How does an antibody grip a surface where flexible, positively charged lysines and arginines sit beside greasy aromatic rings? Charges need polar partners to replace the water they lose, while rings need nonpolar cover. This site on Arabidopsis thaliana protein DJ-1 homolog C (DJ1C) poses both problems at once.

The target sequence: KKVLVPIGYGTEEIEAVVLVDVLRRAGADVTVASVEQKLEVEGSSGTRLLADVLISKCADQVYDLVALPGGMPGAVRLRDCEILEKIMKRQAEDKRLYGAISMAPAITLLPWGLLTRKRTTGHPAFFGKLPTFWAVKTNIQISGELTTSRGPGTSFQFALSLAEQLF

The starting antibody Fv: VH: EVQLVQSGAEVKKPGASVKVSCKASGYTFTDYYIHWVRQAPGQGLEWIGGINPDSGYTVYRRKFQGRVTMTADTSTSTVYMELSSLRSEDTAVYYCARDYYEGMDVWGQGTLVTVSS VL: DVQVTQSPSSLSASVGDRVTITCRSSQSLVYSEGNTYLSWYLHKPGKAPQLLIYEVSNRFSGVPDRFSGSGSGTDFTLTISSLQPEDFATYYCMQYTQFPYTFGQGTKVEIK

Co-folded model of the target and the binder:
């Protein structure tokens, strides 16, 4: 099972590292991709993270799961990455799994148009930006091929849910 | 068994209000949305609005805005629809239906509301 | 608002006939994720409506395989391959892509 975890400047370290660690322990082939111009990126709390590849190497790959960590400005960096947007739209169109935690549902997925009729949760501070009728306050929310979660405190639950859906 | 059971038929005068209940059972109440749909005599189906029972947020068709209120009581797994300032053209069978994963997959039995002088 | 229009408004058919009902939306129902939220319902007087098809072509659990849905964009079709006595009813399509949800006018299928 192939998994993509993109990261950028200001990515939330707990969310990214828990995703990678849990999914690799579950047996997934996880690629950590930088959306920046270099492999080393600084997370939202100052931790230096080293990606496996630049996102440009992922443009034509097919993933069983693409999972987005949050963080500010990390979620914005992901939103503004055109290559990642194309990967995610293709993921959704092909009904392949994708996930977003914390700020990523509201900041990254919503502008891409990927929340239509999706029962979605997200970071409490950004809950009001989610589509009002559809938004929920659950810790983990599965809505078809999309899984969303609230933040660092739900990172393990989020990653375990994705692992269960993959296997 | 998943069920939506509605309150009984009502006869009302113009200008009055009616409140119809829809009790859900057999599933986790807050995992689905509840919508209300009516059918006036000789007419097709008309969507009125819906409620997210988890959050309490509602959406109403514009023609009913200001006259309809939907509420949810999670302790009894019941949704209510109240329609005020009733007119003769509000005479219809009113249905509740749960919605989300597979569209409106389970419907209540319907409640006839008759508005007459 | 998205309007949906059904054709025909009524038809007469015999048991065993193939029946086709069309539904046309005023705008495309295709979204960026590729899902199309168009459903079909069967409605008999005195009964609640029954879901037949969701997301254009997915048969709801327990619905006989003689019912099928197809279409894309703005044009959608419900087909009953061999009409049975219990299929005489009024059929509605509905778009549930965006609020307000909107139903077609209905198609009454009557015994010939």
């Amino acid at each position: 099972k192939k998994v993509l975890v993109p990261i950028g400047y200001g990515t939330e370290e707990i969310e990214a590292v828990v995703l990678v660690d849990v999914l690799r322990r579950a047996g997934a082939d996880v690629t950590v991709a930088s959306v920046e111009q270099k492999l080393e990126v600084e997370g939202s709390s100052g931790t230096r993270l080293l990606a496996d590849v630049l996102i440009s190497k992922c443009a034509d790959q097919v993933y069983d799961l693409v999972a987005l960590p949050g963080g500010m400005p990390g979620a914005v960096r992901l939103r503004d990455c055109e290559i990642l947007e194309k990967i995610m739209k293709r993921q959704a169109e092909d009904k392949r799994l994708y996930g977003a935690i914390s700020m990523a549902p509201a900041i990254t997925l919503l502008p891409w148009g990927l929340l239509t009729r999706k029962r979605t949760t997200g970071h409490p501070a950004f809950f009001g930006k989610l589509p009002t009728f559809w938004a929920v306050k659950t810790n983990i929310q599965i809505s078809g091929e999309l899984t969303t979660s609230r933040g660092p405190g739900t990172s393990f639950q989020f990653a375990l849910s994705l692992a269960e859906q993959l296997f | 068994e998943v069920q939506l059971v509605q309150s009984g038929a009502e006869v009302k005068k113009p200008g009055a209000s009616v409140k119809v209940s829809c009790k859900a059972s057999g599933y986790t109440f807050t995992d689905y949305y509840i919508h209300w749909v009516r059918q006036a005599p000789g007419q097709g189906l008309e969507w009125i609005g819906g409620i997210n029972p988890d959050s309490g947020y509602t959406v109403y068709r514009r023609k009913f805005q200001g006259r309809v209120t939907m509420t949810a009581d999670t302790s009894t797994s019941t949704v209510y629809m109240e329609l005020s300032s009733l007119r003769s053209e509000d005479t219809a069978v009113y249905y509740c239906a749960r919605d989300y994963y597979e569209g409106m997959d389970v419907w209540g039995q319907g409640t006839l509301v008759t508005v007459s002088s | 608002d998205v309007q949906v229009t059904q054709s025909p408004s009524s038809l007469s058919a015999s048991v065993g006939d193939r029946v086709t009902i069309t539904c046309r939306s005023s705008q495309s129902l295709v979204y960026s994720e590729g899902n199309t939220y168009l459903s079909w319902y069967l409605h008999k007087p005195g009964k609640a409506p029954q879901l037949l098809i969701y997301e254009v072509s997915n048969r709801f659990s327990g619905v006989p395989d003689r019912f099928s849905g197809s279409g894309s964009g703005t044009d959608f079709t419900l087909t009953i391959s061999s009409l049975q006595p219990e299929d005489f009813a009024t059929y509605y399509c509905m778009q549930y892509t965006q609020f307000p949800y909107t139903f077609g006018q209905g198609t009454k299928v009557e015994i010939k």

All structures and binding effects here are inferred by computation, not observed. Numbering is sequential along each chain, and each mutant builds on the best so far, the working design.

## Light-chain 33 and 97

Light-chain E33 grazes the target around A92 and K118, and T97 brushes target T116 and R117. What does E33T + T97I do?

Predicted binding is far weaker, with no reliable pose. Such faint original contacts don't explain the drop.

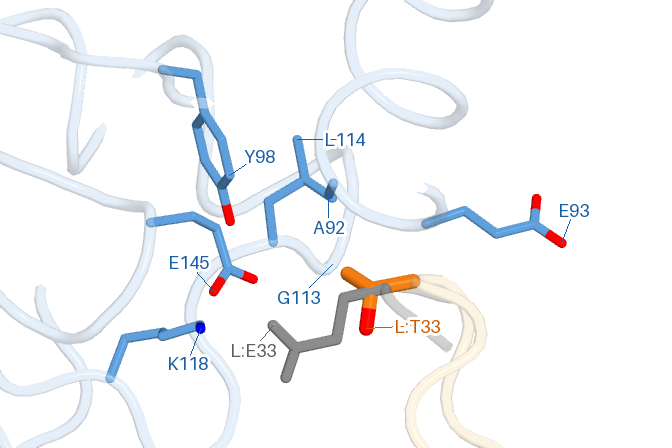
Light-chain E33T, old side chain gray and new orange, with target residues including A92, L114 and K118 in blue. The close-ups each come from a single predicted structure, whose polar contacts are dashed; the text follows the consensus of the predictions, so the two can differ.

## Heavy-chain 55, light-chain 31

Heavy-chain S55 has no lasting contact, and light-chain Y31 skims target T116. How does S55T + Y31D fare?

It is predicted to bind far more tightly and becomes the working design. Heavy-chain T55 brushes target F127, A135 and V136, while light-chain D31 settles against target T116. Light-chain S32 and E33 gain contacts with target G113 and Y98, though light-chain E55 loses its salt bridge to target K95. A small acid may suit this basic neighborhood, but neither swap is tested alone.

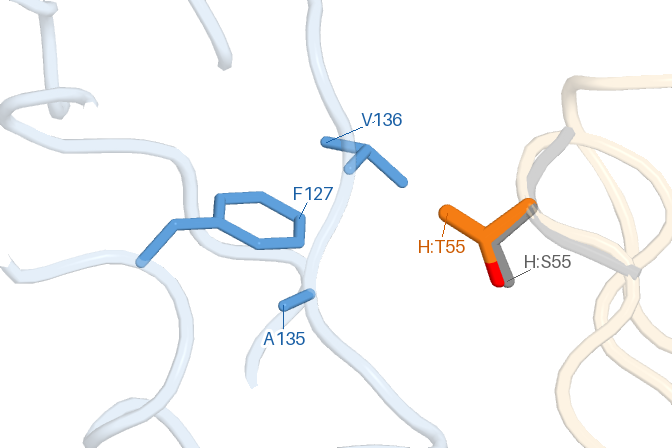
Heavy-chain S55T with target F127, A135 and V136.

## Heavy-chain 52, 57 and 100, light-chain 31

Heavy-chain N52 hydrogen-bonds to the target backbone at F133 and A135, Y57 rests on target T132, and Y100 engages target R117, R119, W134 and S143. Light-chain D31 meets target T116. What about heavy-chain N52I + Y57S + Y100D with light-chain D31Y?

The modelled interaction gets much weaker, and no convincing pose emerges. Lost hydrogen bonds and aromatic packing are plausible causes.

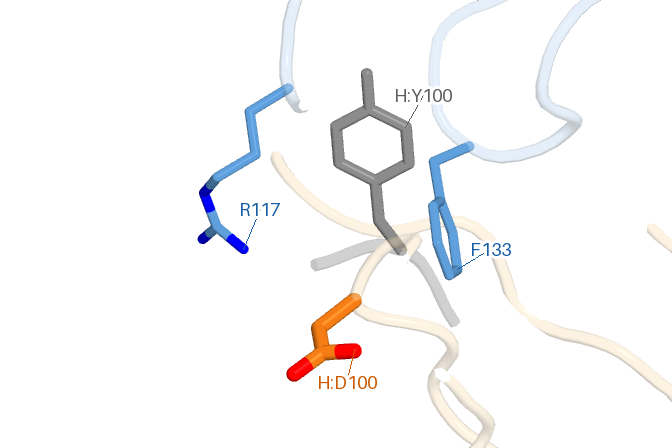
Heavy-chain Y100D with target R117 and F133, the old binder overlaid on the new pose.

## Heavy-chain 51, 54 and 100

Heavy-chain I51 grazes target F133, D54 contacts target V136 and K137, and Y100 lies against target R117 and R119. Does I51F + D54I + Y100E help?

It underperforms badly in silico, leaving the pose uncertain. Despite the nearby arginines, an acid may be a poor substitute for tyrosine's ring, though both attempts include other swaps.

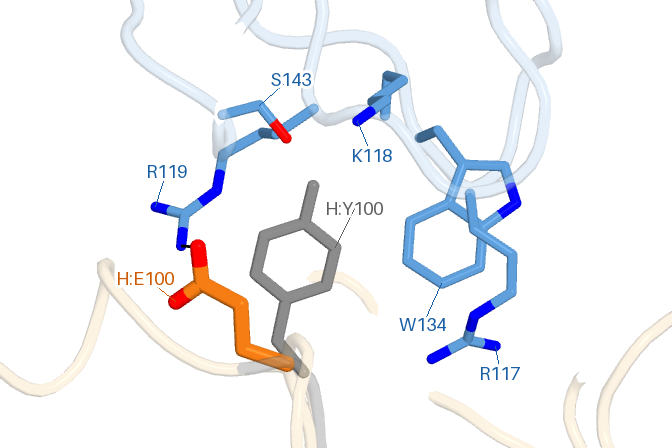
Heavy-chain Y100E with target R117, R119, W134 and S143.

## Light-chain 33, 35 and 97

Light-chain E33 now touches target A92 and L114, hydrogen-bonds to Y98 and pairs with K118. Light-chain N35 hydrogen-bonds to target K95, and T97 skims target T116. What comes of E33T + N35D + T97I?

Predicted binding is about the same, so the working design stays. Light-chain T33 keeps only the packing, I97 remains peripheral, and D35 forms salt bridges with target K95 and K118. One acid apparently compensates for the other.

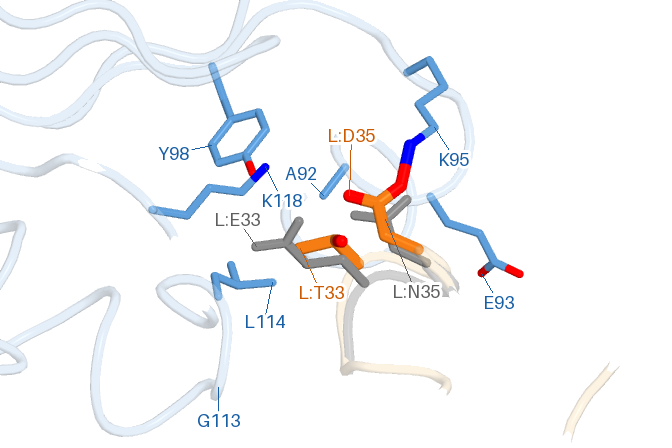
Light-chain E33T + N35D with target A92, K95, L114 and K118.

## Heavy-chain 101, light-chain 33, 35 and 97

Heavy-chain Y101 has no steady target partner. What if heavy-chain Y101T joins light-chain E33S + N35D + T97I, at the positions just described?

This is predicted to boost binding slightly, and the swaps carry forward. Light-chain S33 touches target A92, and D35 pairs with target K95. Light-chain S32 gains a hydrogen bond to target W112's backbone, and Y37 meets target T116. The contacts don't single out a cause.

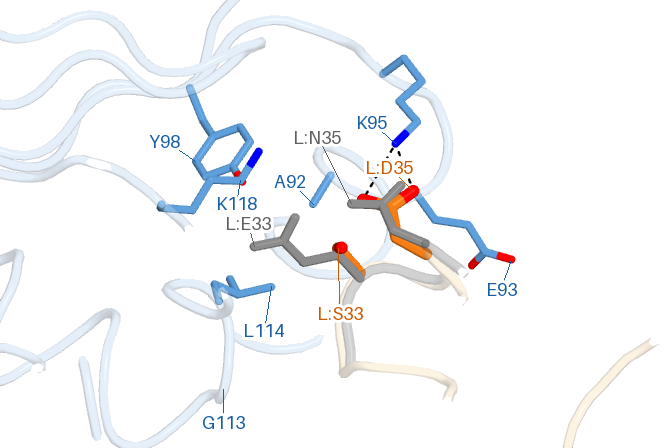
Light-chain E33S + N35D with target A92, K95 and K118.

## Heavy-chain 57, light-chain 33

Heavy-chain Y57 leans on target T132 and F133, and light-chain S33 on target A92. Does Y57N + S33T matter?

The modelled interaction hardly changes, and neither swap is kept. Heavy-chain N57 retains only target T132, while light-chain T33 adds target L114, possibly an even trade.

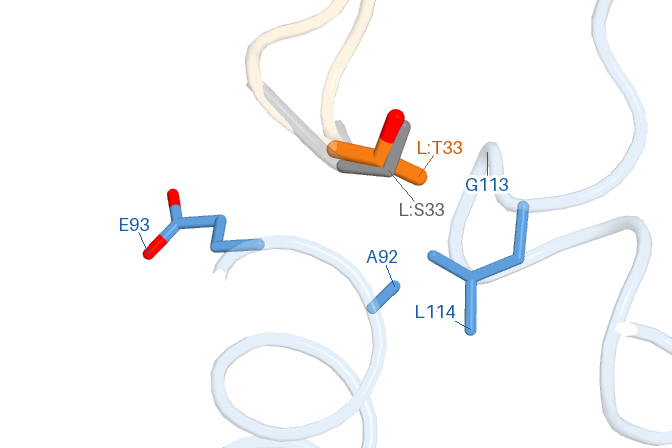
Light-chain S33T with target A92 and L114.

## Heavy-chain 101, light-chain 33

Heavy-chain T101 lacks a stable contact, while light-chain S33 sits against target A92. Where does T101D + S33T lead?

It is predicted to bind slightly more weakly. Heavy-chain D101 only grazes target R117, and light-chain T33 stays on target A92. Among other shifts, target R119 gains a salt bridge to heavy-chain D31 but loses its hydrogen bond to heavy-chain Y33, perhaps an unfavorable exchange.

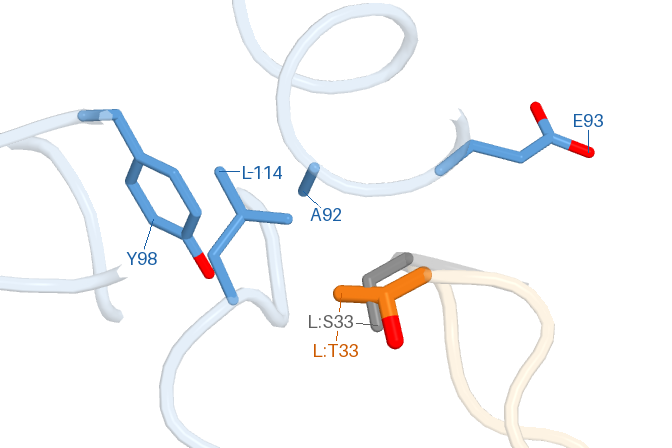
Light-chain S33T with target A92, Y98 and L114.

## Heavy-chain 33, 50 and 57, light-chain 99

Heavy-chain Y33 and light-chain F99 cover target F133 and W134, with the tyrosine also hydrogen-bonding to target R119 and W134. Heavy-chain G50 and Y57 border target F133. How about heavy-chain Y33N + G50I + Y57F with light-chain F99R?

Predicted binding is far weaker, without a trustworthy pose. Replacing aromatic cover with polar groups probably hurts, and isoleucine may crowd the space glycine leaves.

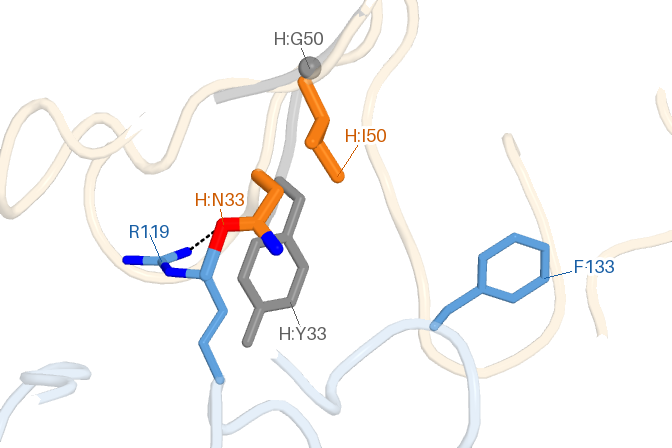
Heavy-chain Y33N + G50I with target R119 and F133, the old binder overlaid on the new pose.

## Across the heavy-chain loops, plus light-chain 33

Heavy-chain T30 hydrogen-bonds through its backbone to target R119, Y57 touches target T132 and F133, and M104 and V106 lack steady contacts. Light-chain S33 meets target A92. What follows from heavy-chain T30D + Y57N + M104F + V106Y with light-chain S33T?

The mutant slightly outperforms the working design in silico and replaces it. Heavy-chain D30 keeps the backbone bond, N57 hydrogen-bonds to target T132's backbone, and the new rings find no lasting target contact. Light-chain T33 adds target L114. Since Y57N + S33T was neutral earlier, the other swaps may contribute through charge or loop shape.

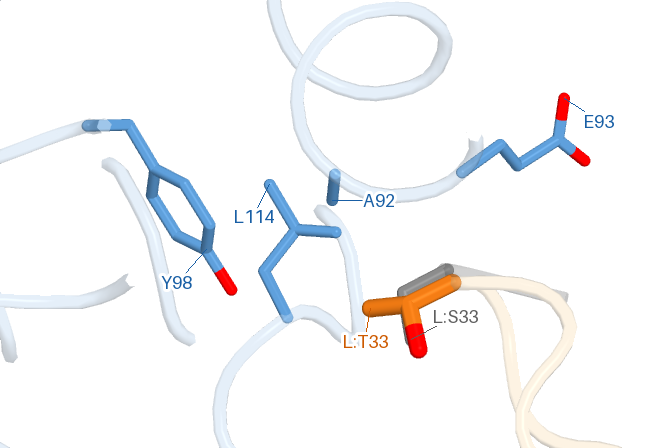
Light-chain S33T with target A92, E93 and L114.

## Light-chain 32 and 99

Light-chain S32 rests on target G113, and F99 on target F133 and W134. What does enlarging both, with S32N + F99W, do?

The modelled interaction gets slightly stronger, and both swaps are kept. Light-chain N32 adds packing against target K89 and a hydrogen bond to W112's backbone, while light-chain W99 keeps the aromatic contacts. Heavy-chain Y100 regains a hydrogen bond to target S143. Either larger side chain may fit more snugly.

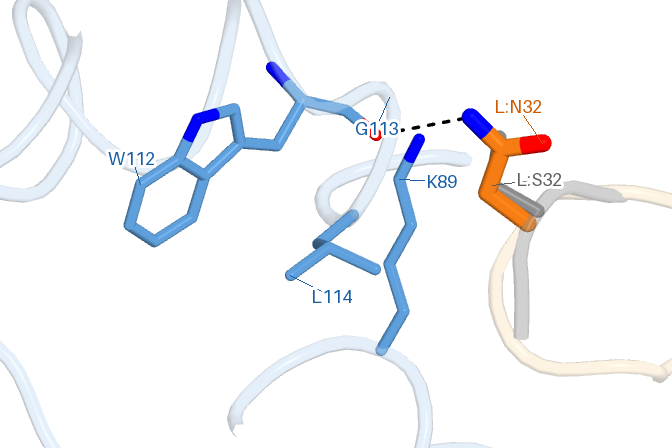
Light-chain S32N with target K89, W112 and G113.

## Heavy-chain 30, light-chain 32

Heavy-chain D30's backbone holds target R119, and light-chain N32 contacts target K89, W112 and G113. What happens on reverting them, with D30T + N32S?

This is predicted to diminish binding. Heavy-chain T30 preserves the backbone bond. Light-chain S32 hydrogen-bonds to the target backbone at W112 and G113 but no longer reaches K89, so that packing may matter.

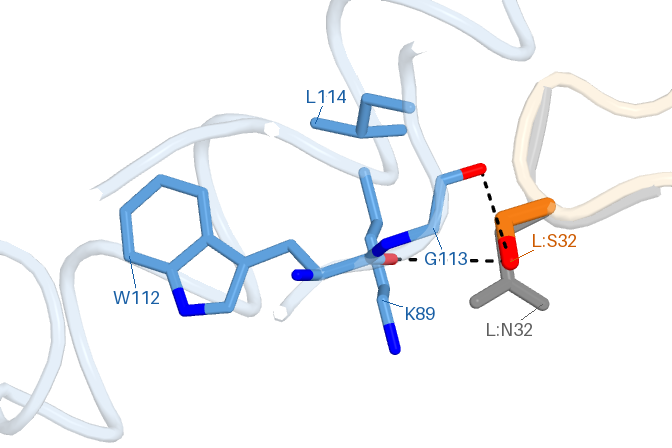
Light-chain N32S with target K89, W112 and G113.

## Heavy-chain 30 and 59

Heavy-chain D30 bonds to target R119, and V59 lies against target F133. How does D30T + V59I compare?

Predicted binding is essentially unchanged, and the working design stands. Both contacts persist, as suits a backbone bond and a conservative swap. This points to light-chain N32S as the likelier cause of the previous loss.

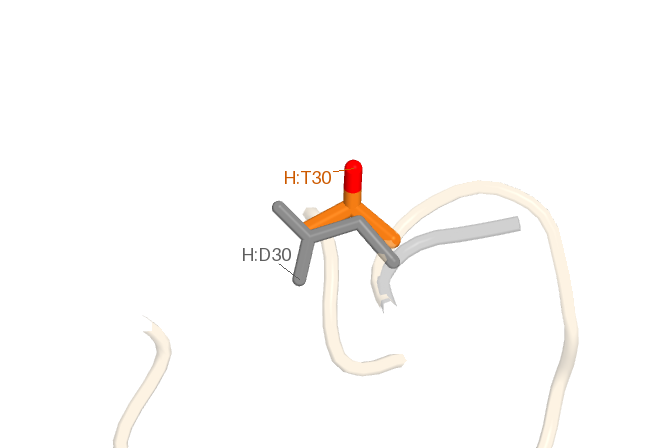
Heavy-chain D30T, with no target residue near enough to draw.

## Heavy-chain 34 and 59

Heavy-chain I34 makes no consistent target contact, while V59 flanks target F133. Does I34M + V59I shift anything?

The mutant roughly ties in silico and is not adopted. Heavy-chain M34 finds no partner and I59 still meets target F133, suggesting that either branched side chain serves there.

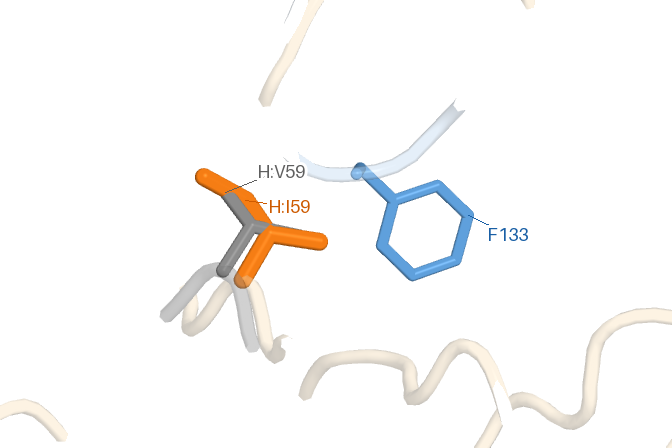
Heavy-chain V59I with target F133.

## Heavy-chain 101

Heavy-chain T101 just brushes target R117. What does T101P do to the interface?

The modelled interaction holds level, and threonine stays. Proline brushes the same arginine, while heavy-chain Y100 loses its backbone hydrogen bond to it. The contacts don't explain why that costs so little.

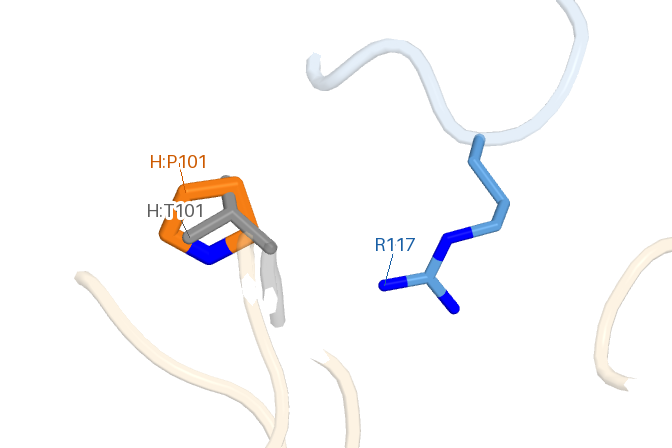
Heavy-chain T101P with target R117.

## What the predictions favor

The best design is the one reached with light-chain S32N + F99W, predicted to bind far more tightly than the start. Altogether it carries heavy-chain T30D + S55T + Y57N + Y101T + M104F + V106Y and light-chain Y31D + S32N + E33T + N35D + T97I + F99W.

Its sequence: VH: EVQLVQSGAEVKKPGASVKVSCKASGYTFDDYYIHWVRQAPGQGLEWIGGINPDTGNTVYRRKFQGRVTMTADTSTSTVYMELSSLRSEDTAVYYCARDYTEGFDYWGQGTLVTVSS VL: DVQVTQSPSSLSASVGDRVTITCRSSQSLVDNTGDTYLSWYLHKPGKAPQLLIYEVSNRFSGVPDRFSGSGSGTDFTLTISSLQPEDFATYYCMQYIQWPYTFGQGTKVEIK

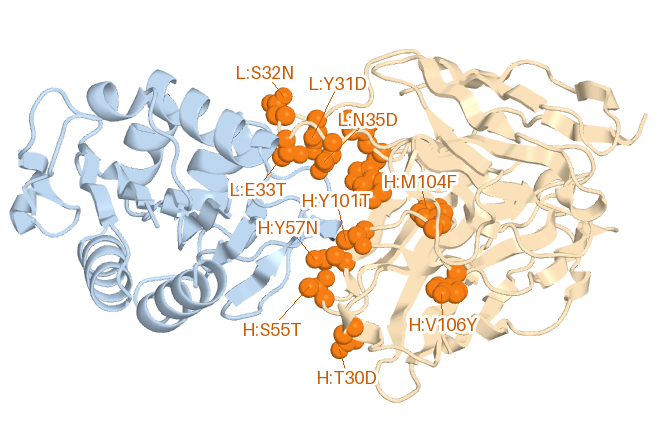
The final complex, target pale blue and binder pale orange, with side chains changed from the start as orange spheres.

The predictions favor aromatic cover for target F133 and W134, from heavy-chain Y33 and a phenylalanine or tryptophan at light-chain 99, with heavy-chain N52 hydrogen-bonding to the nearby target backbone. Target R117 pairs with heavy-chain D99 amid light-chain tyrosines, while heavy-chain Y100 lies against target R119.

In the first light-chain loop, they favor compact polar residues: D31 against target T116, N32 reaching target K89 and W112, and D35 facing target K95. The largest predicted gain comes from light-chain D31 together with heavy-chain T55. Heavy-chain 30, 34, 59 and 101 tolerate some variation.

The predictions argue against acids at heavy-chain 100, greasy replacements at heavy-chain 52 and 54, and stripping the rings from heavy-chain 33 and light-chain 99, although each warning rests on combined swaps.